Scientist: The target is a DOMON-like domain-containing protein from Sphingomonadales: MHALVAHPDTPAKAVESVGVQLARGGPRELWLEFHVRSSGALLLPEEKAPVRAGGLWQTTCFELFVQPEGAEQYWELNFSPSFEWAAYRFDRYREGMRALPFRDPEIWISSADKHFFLSIEALPELPASNLRLGASAVIEENDGTKSFWALGHPPGKPDFHHKDCFALQLPAAELS
The starting minibinder is: PSREALEALVAALRAEGYRNLEVRVPYDYDPTSRATVFLENGIAAVLFPDGTVRFYELRRARR

A model of the two together, with the target as the first chain:
């Protein structure tokens, strides 16, 4: 379990921790799992059909950035508790953005007591190379507090596209 | 969690009558990670690093 850190400019109120981990269901089945622990209620978007959609970060949303080691290009994947999702490719930092062809991810959610889980079975389509991964979350609380969580933060405002956020590694051997 | 704890959980669940268990193991058996065992009735048993087991109702989008 890797701990995400709230950006200092956007402190959380009731959210105590956000964590991310990879898990296996079988030899070629990777899951990305987020875990939020909160003493107060999260504000979750309404559940919808599992389609591609934009603007998901405006509500509680979980994100994965995927960059092949040594490349400037990267992917942004967005996963909503509404079951909506998005996938984008960038040629370099915040440039050349376009929709990324991507298979519909299977999103699972659970909420009980102080715990919220979101799990994604989407990783079979990752590039077959050594990867740097950024995991991040935008979390909205029921009082309107919105906090931005990532593995690390560059100086200044929240910026999930910054390479300082890409602190996880996935060796190519694990993808074969 | 340890492989031994996960195997014990799976065995205990099978002894209680669950048949079609689906297990999600930590990526590299990271001891700080959780393991999840999916049950037939839309419930997951989550095994925490300290050996605690908690049960959660799961939801996914309908197709």
């Amino acid at each position: 379990m890797h701990a995400l850190v709230a950006h200092p400019d956007t402190p959380a109120k009731a959210v105590e921790s956000v964590g991310v981990q990879l898990a296996r269901g079988g030899p070629r089945e990777l899951w990305l799992e987020f875990h939020v622990r909160s003493s107060g209620a999260l504000l979750l978007p309404e559940e919808k059909a599992p389609v591609r959609a934009g603007g998901l970060w405006q509500t509680t949303c979980f994100e994965l950035f995927v960059q092949p080691e040594g490349a400037e290009q990267y992917w942004e994947l967005n996963f909503s508790p509404s079951f909506e999702w998005a996938a984008y490719r960038f040629d370099r930092y915040r440039e050349g953005m376009r929709a990324l062809p991507f298979r519909d991810p299977e999103i699972w959610i659970s909420s009980a007591d102080k715990h919220f889980f979101l799990s994604i079975e989407a990783l079979p389509e990752l590039p077959a190379s050594n990867l740097r991964l950024g995991a991040s979350a935008v979390i909205e609380e029921n009082d309107g507090t919105k906090s931005f969580w990532a593995l690390g933060h560059p100086p200044g405002k929240p910026d999930f596209h910054h390479k300082d956020c890409f602190a996880l590694q996935l060796p190519a051997a694990e993808l074969s | 969690p340890s492989r031994e704890a996960l195997e014990a959980l799976v065995a205990a669940l099978r002894a209680e009558g669950y048949r079609n268990l689906e297990v999600r193991v930590p990526y590299d058996y990271d001891p700080t990670s959780r393991a999840t065992v999916f049950l037939e009735n839309g419930i997951a048993a989550v095994l925490f690093p300290d050996g605690t087991v908690r049960f959660y109702e799961l939801r996914r989008a309908r197709r």

Colleague: All structures and outcomes here are computed, and none has been checked by experiment.

Scientist: What does T32V do to the binder?

Colleague: It comes out far behind in the prediction. Thr32 hydrogen-bonds to the backbone of the target's Met1, whereas the valine variant has no reliable placement. Valine is similar in shape but lacks the hydroxyl, suggesting that this bond matters.

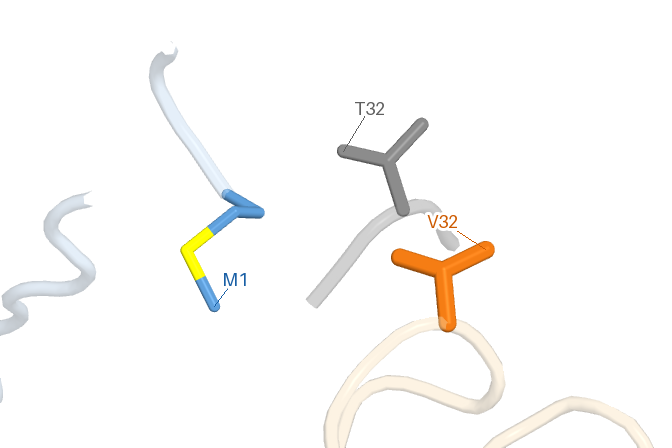
T32V beside the target's Met1, with the old side chain gray, the new one orange and target residues blue. Throughout, dashed lines are the polar contacts of just the one model drawn; a bond that most other predictions lack is treated as absent in the text.

Scientist: And R34F?

Colleague: That comes out ahead and becomes the reference. Like arginine, Phe34 bonds through its backbone to the target's Gln21 and rests against His35, but it trades contact with Phe117 for Met1. An uncharged ring may suit this partly nonpolar patch, though contacts also shift elsewhere.

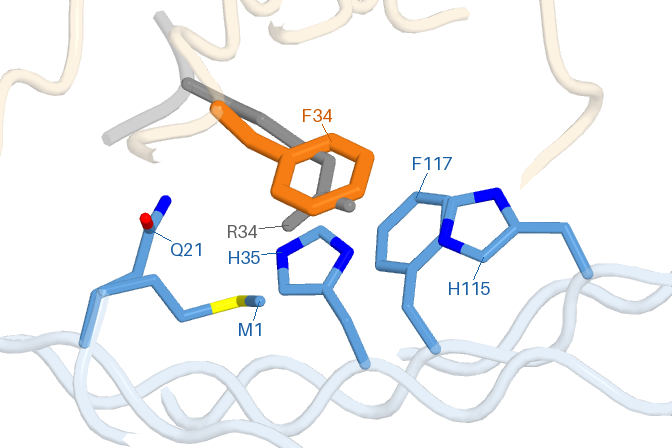
R34F with target residues Met1, Gln21, His35 and Phe117.

Scientist: What about E57D/A61D?

Colleague: The pair falls far behind, with no dependable pose. In the reference, Glu57's backbone bonds to the target's Ser110, and Ala61 sits against its Pro50 and Phe83. A charge on that nonpolar surface could be costly, but the two mutations can't be separated.

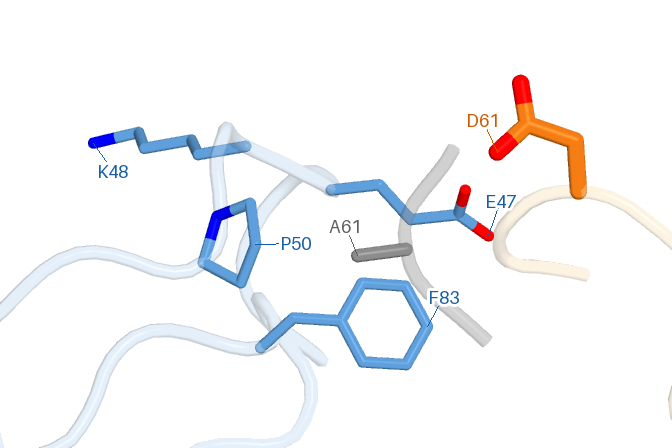
A61D, laid onto the earlier design's pose, with target residues Pro50 and Phe83.

Scientist: How does R24N/P26A fare?

Colleague: About level, so the reference stays. On the binder's first strand, Asn24 keeps arginine's contact with the target's Trp31 and hydrogen-bonds to Glu33 instead of Ser119. Ala26 touches the target's Gln21 as proline does. One polar bond may simply replace another.

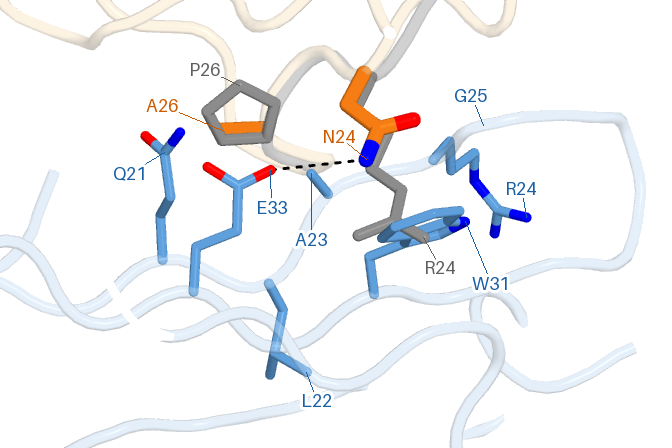
R24N/P26A with target residues Gln21, Trp31 and Glu33.

Scientist: And R24V/P26L, at the same positions?

Colleague: This version comes out behind. The target's Trp31 and Gln21 are still contacted, but Val24 cannot replace arginine's hydrogen bond to Ser119, and the binder's Asp28 loses the target's His2. Position 24 may prefer a polar side chain, although Leu26 could also be responsible.

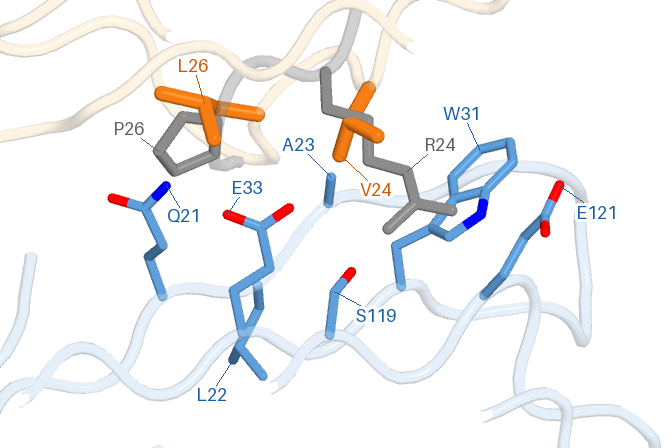
R24V/P26L with target residues Gln21, Trp31 and Ser119.

Scientist: What happens with S33D?

Colleague: The prediction puts it behind. Serine and aspartate in this binder loop both hydrogen-bond to the backbone of the target's Met1, so the contacts don't explain the drop.

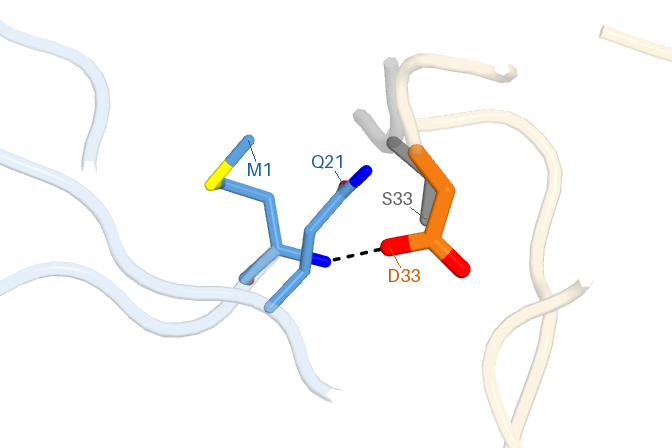
S33D with target residues Met1 and Gln21.

Scientist: What about A61L?

Colleague: It also trails the reference. Leucine lies against the target's Pro50 and Phe83 just as alanine does. The extra bulk finds no new partner, so perhaps a small side chain fits better.

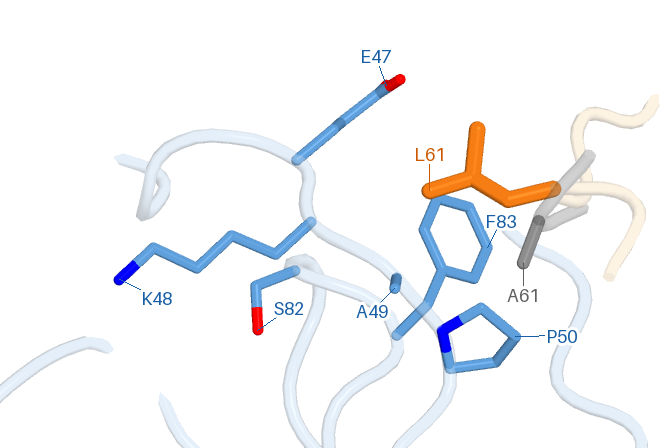
A61L with target residues Pro50 and Phe83.

Scientist: And F48E/A61Y?

Colleague: Behind as well. On the binder's third strand, Glu48 forms a salt bridge with the target's Arg37, but gives up phenylalanine's packing against Arg37 and His115. Tyr61 adds the target's Lys48 and Ala49 to alanine's contacts. Either the lost ring or the bulk at 61 might outweigh those gains.

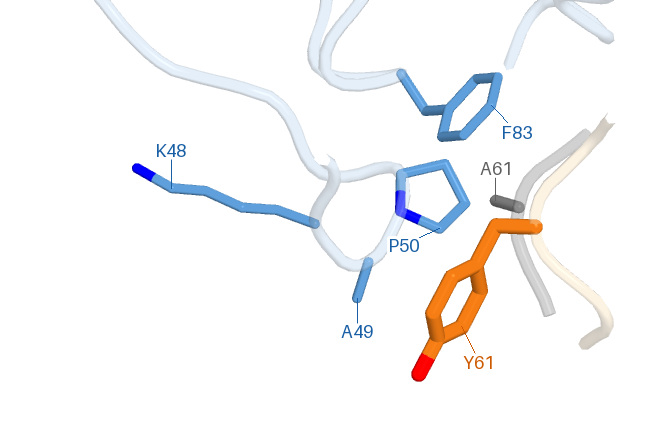
A61Y with target residues Lys48, Ala49, Pro50 and Phe83.

Scientist: Where does Y27L land?

Colleague: Ahead, and it is carried forward. In the reference, Tyr27 offers only a backbone hydrogen bond to the target's Leu22. Leucine keeps that and nestles against Leu22, Arg24, Leu30 and Glu174. A compact, branched side chain seems to fit this leucine-lined patch better.

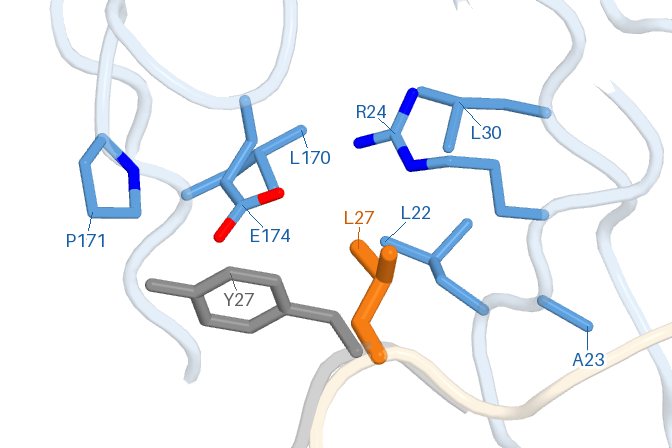
Y27L with target residues Leu22, Arg24, Leu30 and Glu174.

Scientist: What does V46L/Y56S give?

Colleague: Essentially a tie, so neither is kept. Tyr56, on the binder's fourth strand, covers the target's Ser110, Ala112 and Phe117; serine instead hydrogen-bonds to Ser110. Leu46 loses valine's contact with Phe117 and only grazes Ser110 and His115. The new bond may offset the lost packing.

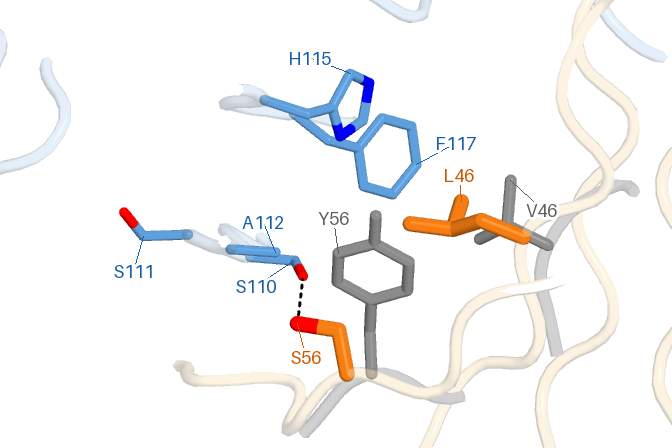
V46L/Y56S with target residues Ser110, Ala112, His115 and Phe117.

Scientist: What if F34R restores the arginine?

Colleague: The design slips behind. Arg34 gains a hydrogen bond to the target's His35 but lacks phenylalanine's contact with Phe117, and the binder's Phe48 loses both His115 and Phe117. The ring at 34 may help organize this aromatic cluster.

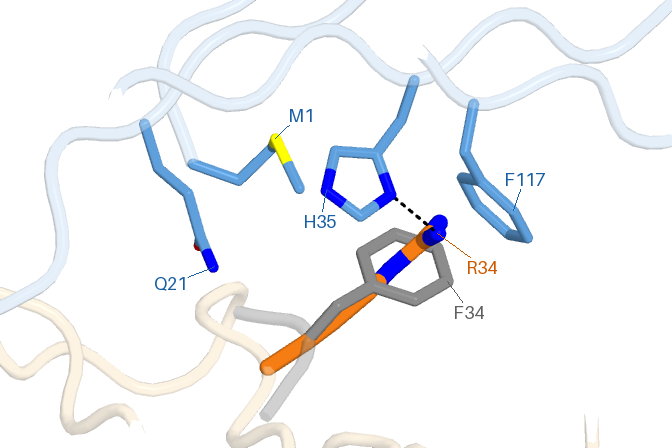
F34R with target residues Met1, Gln21, His35 and Phe117.

Scientist: And V23N?

Colleague: It comes out behind. Both residues only brush the target's Arg24 and Gly25, so the contacts offer no explanation. Valine generally favors strands more than asparagine does, which might matter for the binder's first strand.

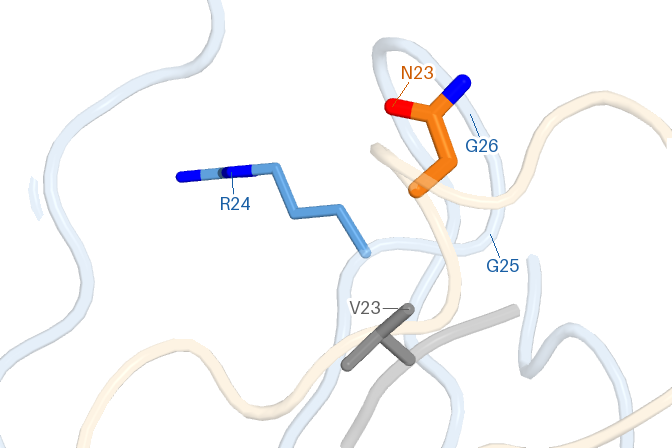
V23N, with the old binder laid onto the new pose, beside target residues Arg24 and Gly25.

Scientist: How about L27F?

Colleague: Phenylalanine finishes behind leucine. It keeps the backbone bond to the target's Leu22 and gains Ala23 and Leu170 while losing Glu174. Meanwhile the binder's Phe34 and Phe48 leave the target's Phe117. As with tyrosine, a ring seems to fit less well here.

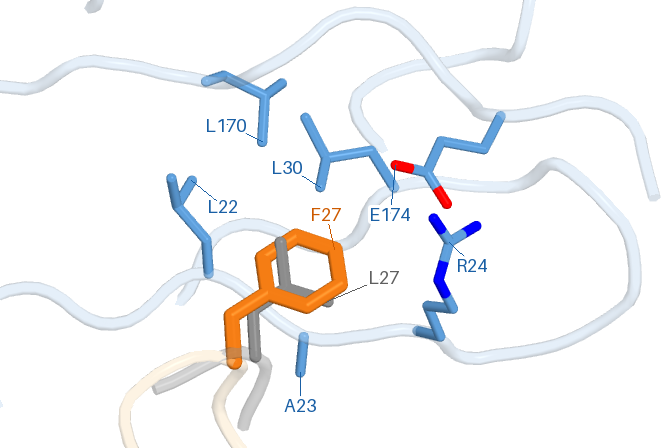
L27F with target residues Leu22, Ala23, Leu170 and Glu174.

Scientist: What comes of P31E/F55Y?

Colleague: The pair moves ahead, giving a new reference. Neither position contacts the target consistently, before or after. Elsewhere, the binder's Asp28 and Thr36 gain hydrogen bonds to the target's His2 and Glu33, respectively. The benefit looks indirect and can't be assigned to either mutation.

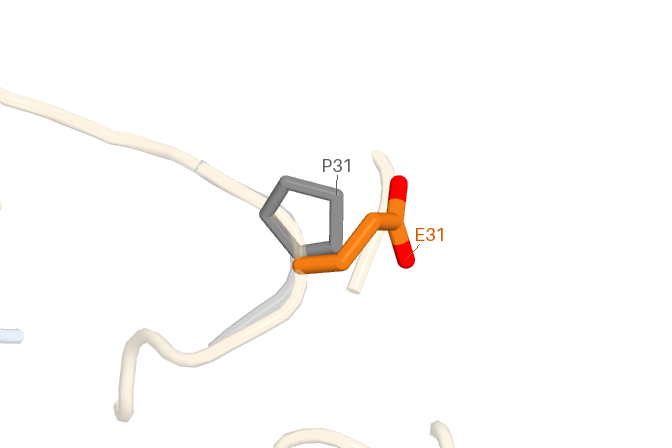
P31E, with no target residue close enough to be drawn.

Scientist: And L27F/R54Y?

Colleague: That lands far behind. Phe27 loses leucine's contacts with the target's Arg24, Leu30 and Glu174, picking up Ala23 and Leu170, and the binder's Val25 loses its backbone bond to that Arg24. Tyr54 forfeits arginine's salt bridge to the target's Asp113. L27F alone costs less on the previous reference, so R54Y may add to the damage.

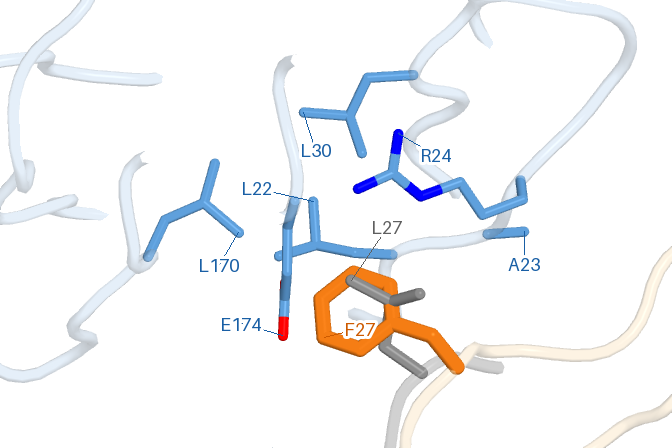
L27F with target residues Leu22, Arg24, Leu30 and Leu170.

Scientist: What about E22Q/Y56S?

Colleague: It comes out ahead, and both mutations stay. Position 22 has no lasting target contact either way. Ser56 swaps tyrosine's broad packing and bond to the target's His115 for a bond to Ser110. The binder's Thr36 and Phe38 now reach the target's Phe117, though Arg54 loses its salt bridge. Serine may make room, but it only ties when paired with V46L, so the credit is uncertain.

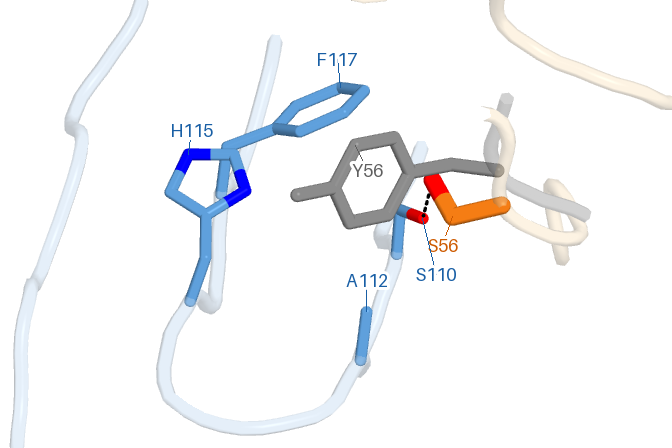
Y56S with target residues Ser110, Ala112, His115 and Phe117.

Scientist: What does R62I do?

Colleague: The prediction drops it far behind. Arg62 only skims the target's Pro50, and isoleucine has no stable contact. Farther off, the binder's Thr36 loses the target's Glu33 and Phe117 while other contacts return. The local contacts don't account for so large a fall.

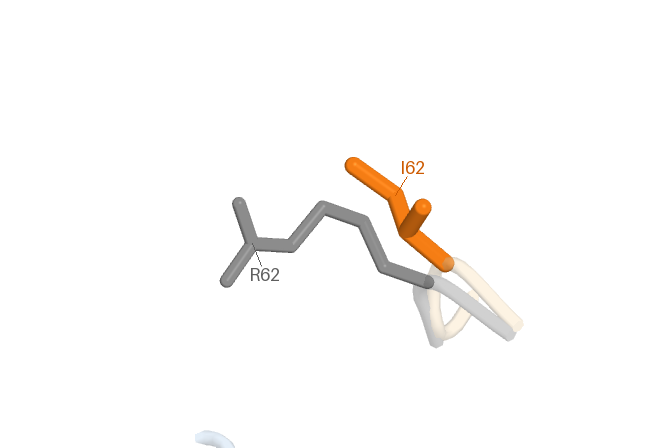
R62I, with no target residue near enough to be shown.

Scientist: And R24Y/S33I?

Colleague: Far behind, with no trustworthy placement. In the reference, the binder's Arg24 lies against the target's Trp31, and Ser33 lightly touches Met1 and Gln21. Both replacements are more hydrophobic, and either could disturb the fit.

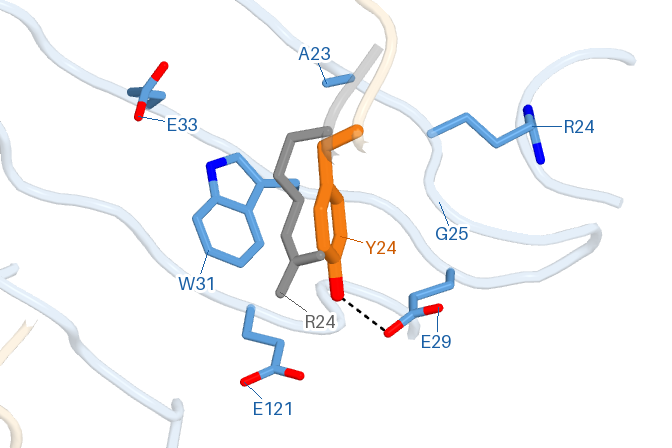
R24Y with target residues Trp31, Glu33 and Glu121.

Scientist: Which design is best overall?

Colleague: The one carrying E22Q/Y27L/P31E/R34F/F55Y/Y56S. It comes out far ahead of the start, with a confidently predicted interface: PSREALEALVAALRAEGYRNLQVRVPLDYDETSFATVFLENGIAAVLFPDGTVRYSELRRARR

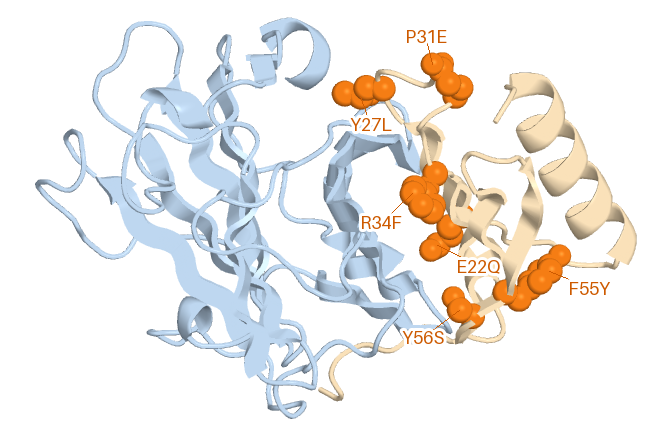
The final complex, with the target pale blue, the binder pale orange and side chains that differ from the start as orange spheres.

Scientist: So what does this target want from a binder?

Colleague: The predictions favor backbone pairing along two target strands: binder residues 25 and 27 with Arg24 and Leu22, and 57 and 59 with Ser110 and Ile109. The best-supported side chains are leucine at 27, a hydroxyl at 32 for the target's Met1, phenylalanine at 34 and a small alanine at 61.

In the final model, the binder's Phe38, Val46, Phe48 and Leu58 cover a surface formed by the target's Trp31, Trp108, His115 and Phe117, while Ser56 bonds to Ser110. The binder's arginines at 59, 60 and 63 meet the target's Glu47, Glu106 and Asp104, though they are never varied.

The predictions disfavor rings at 27, bulk at 61, aspartate at 33, and replacing Val23 with asparagine or Arg62 with isoleucine, despite how little those two touch. Paired mutations more tentatively favor keeping Arg54, Phe48 and a polar residue at 24.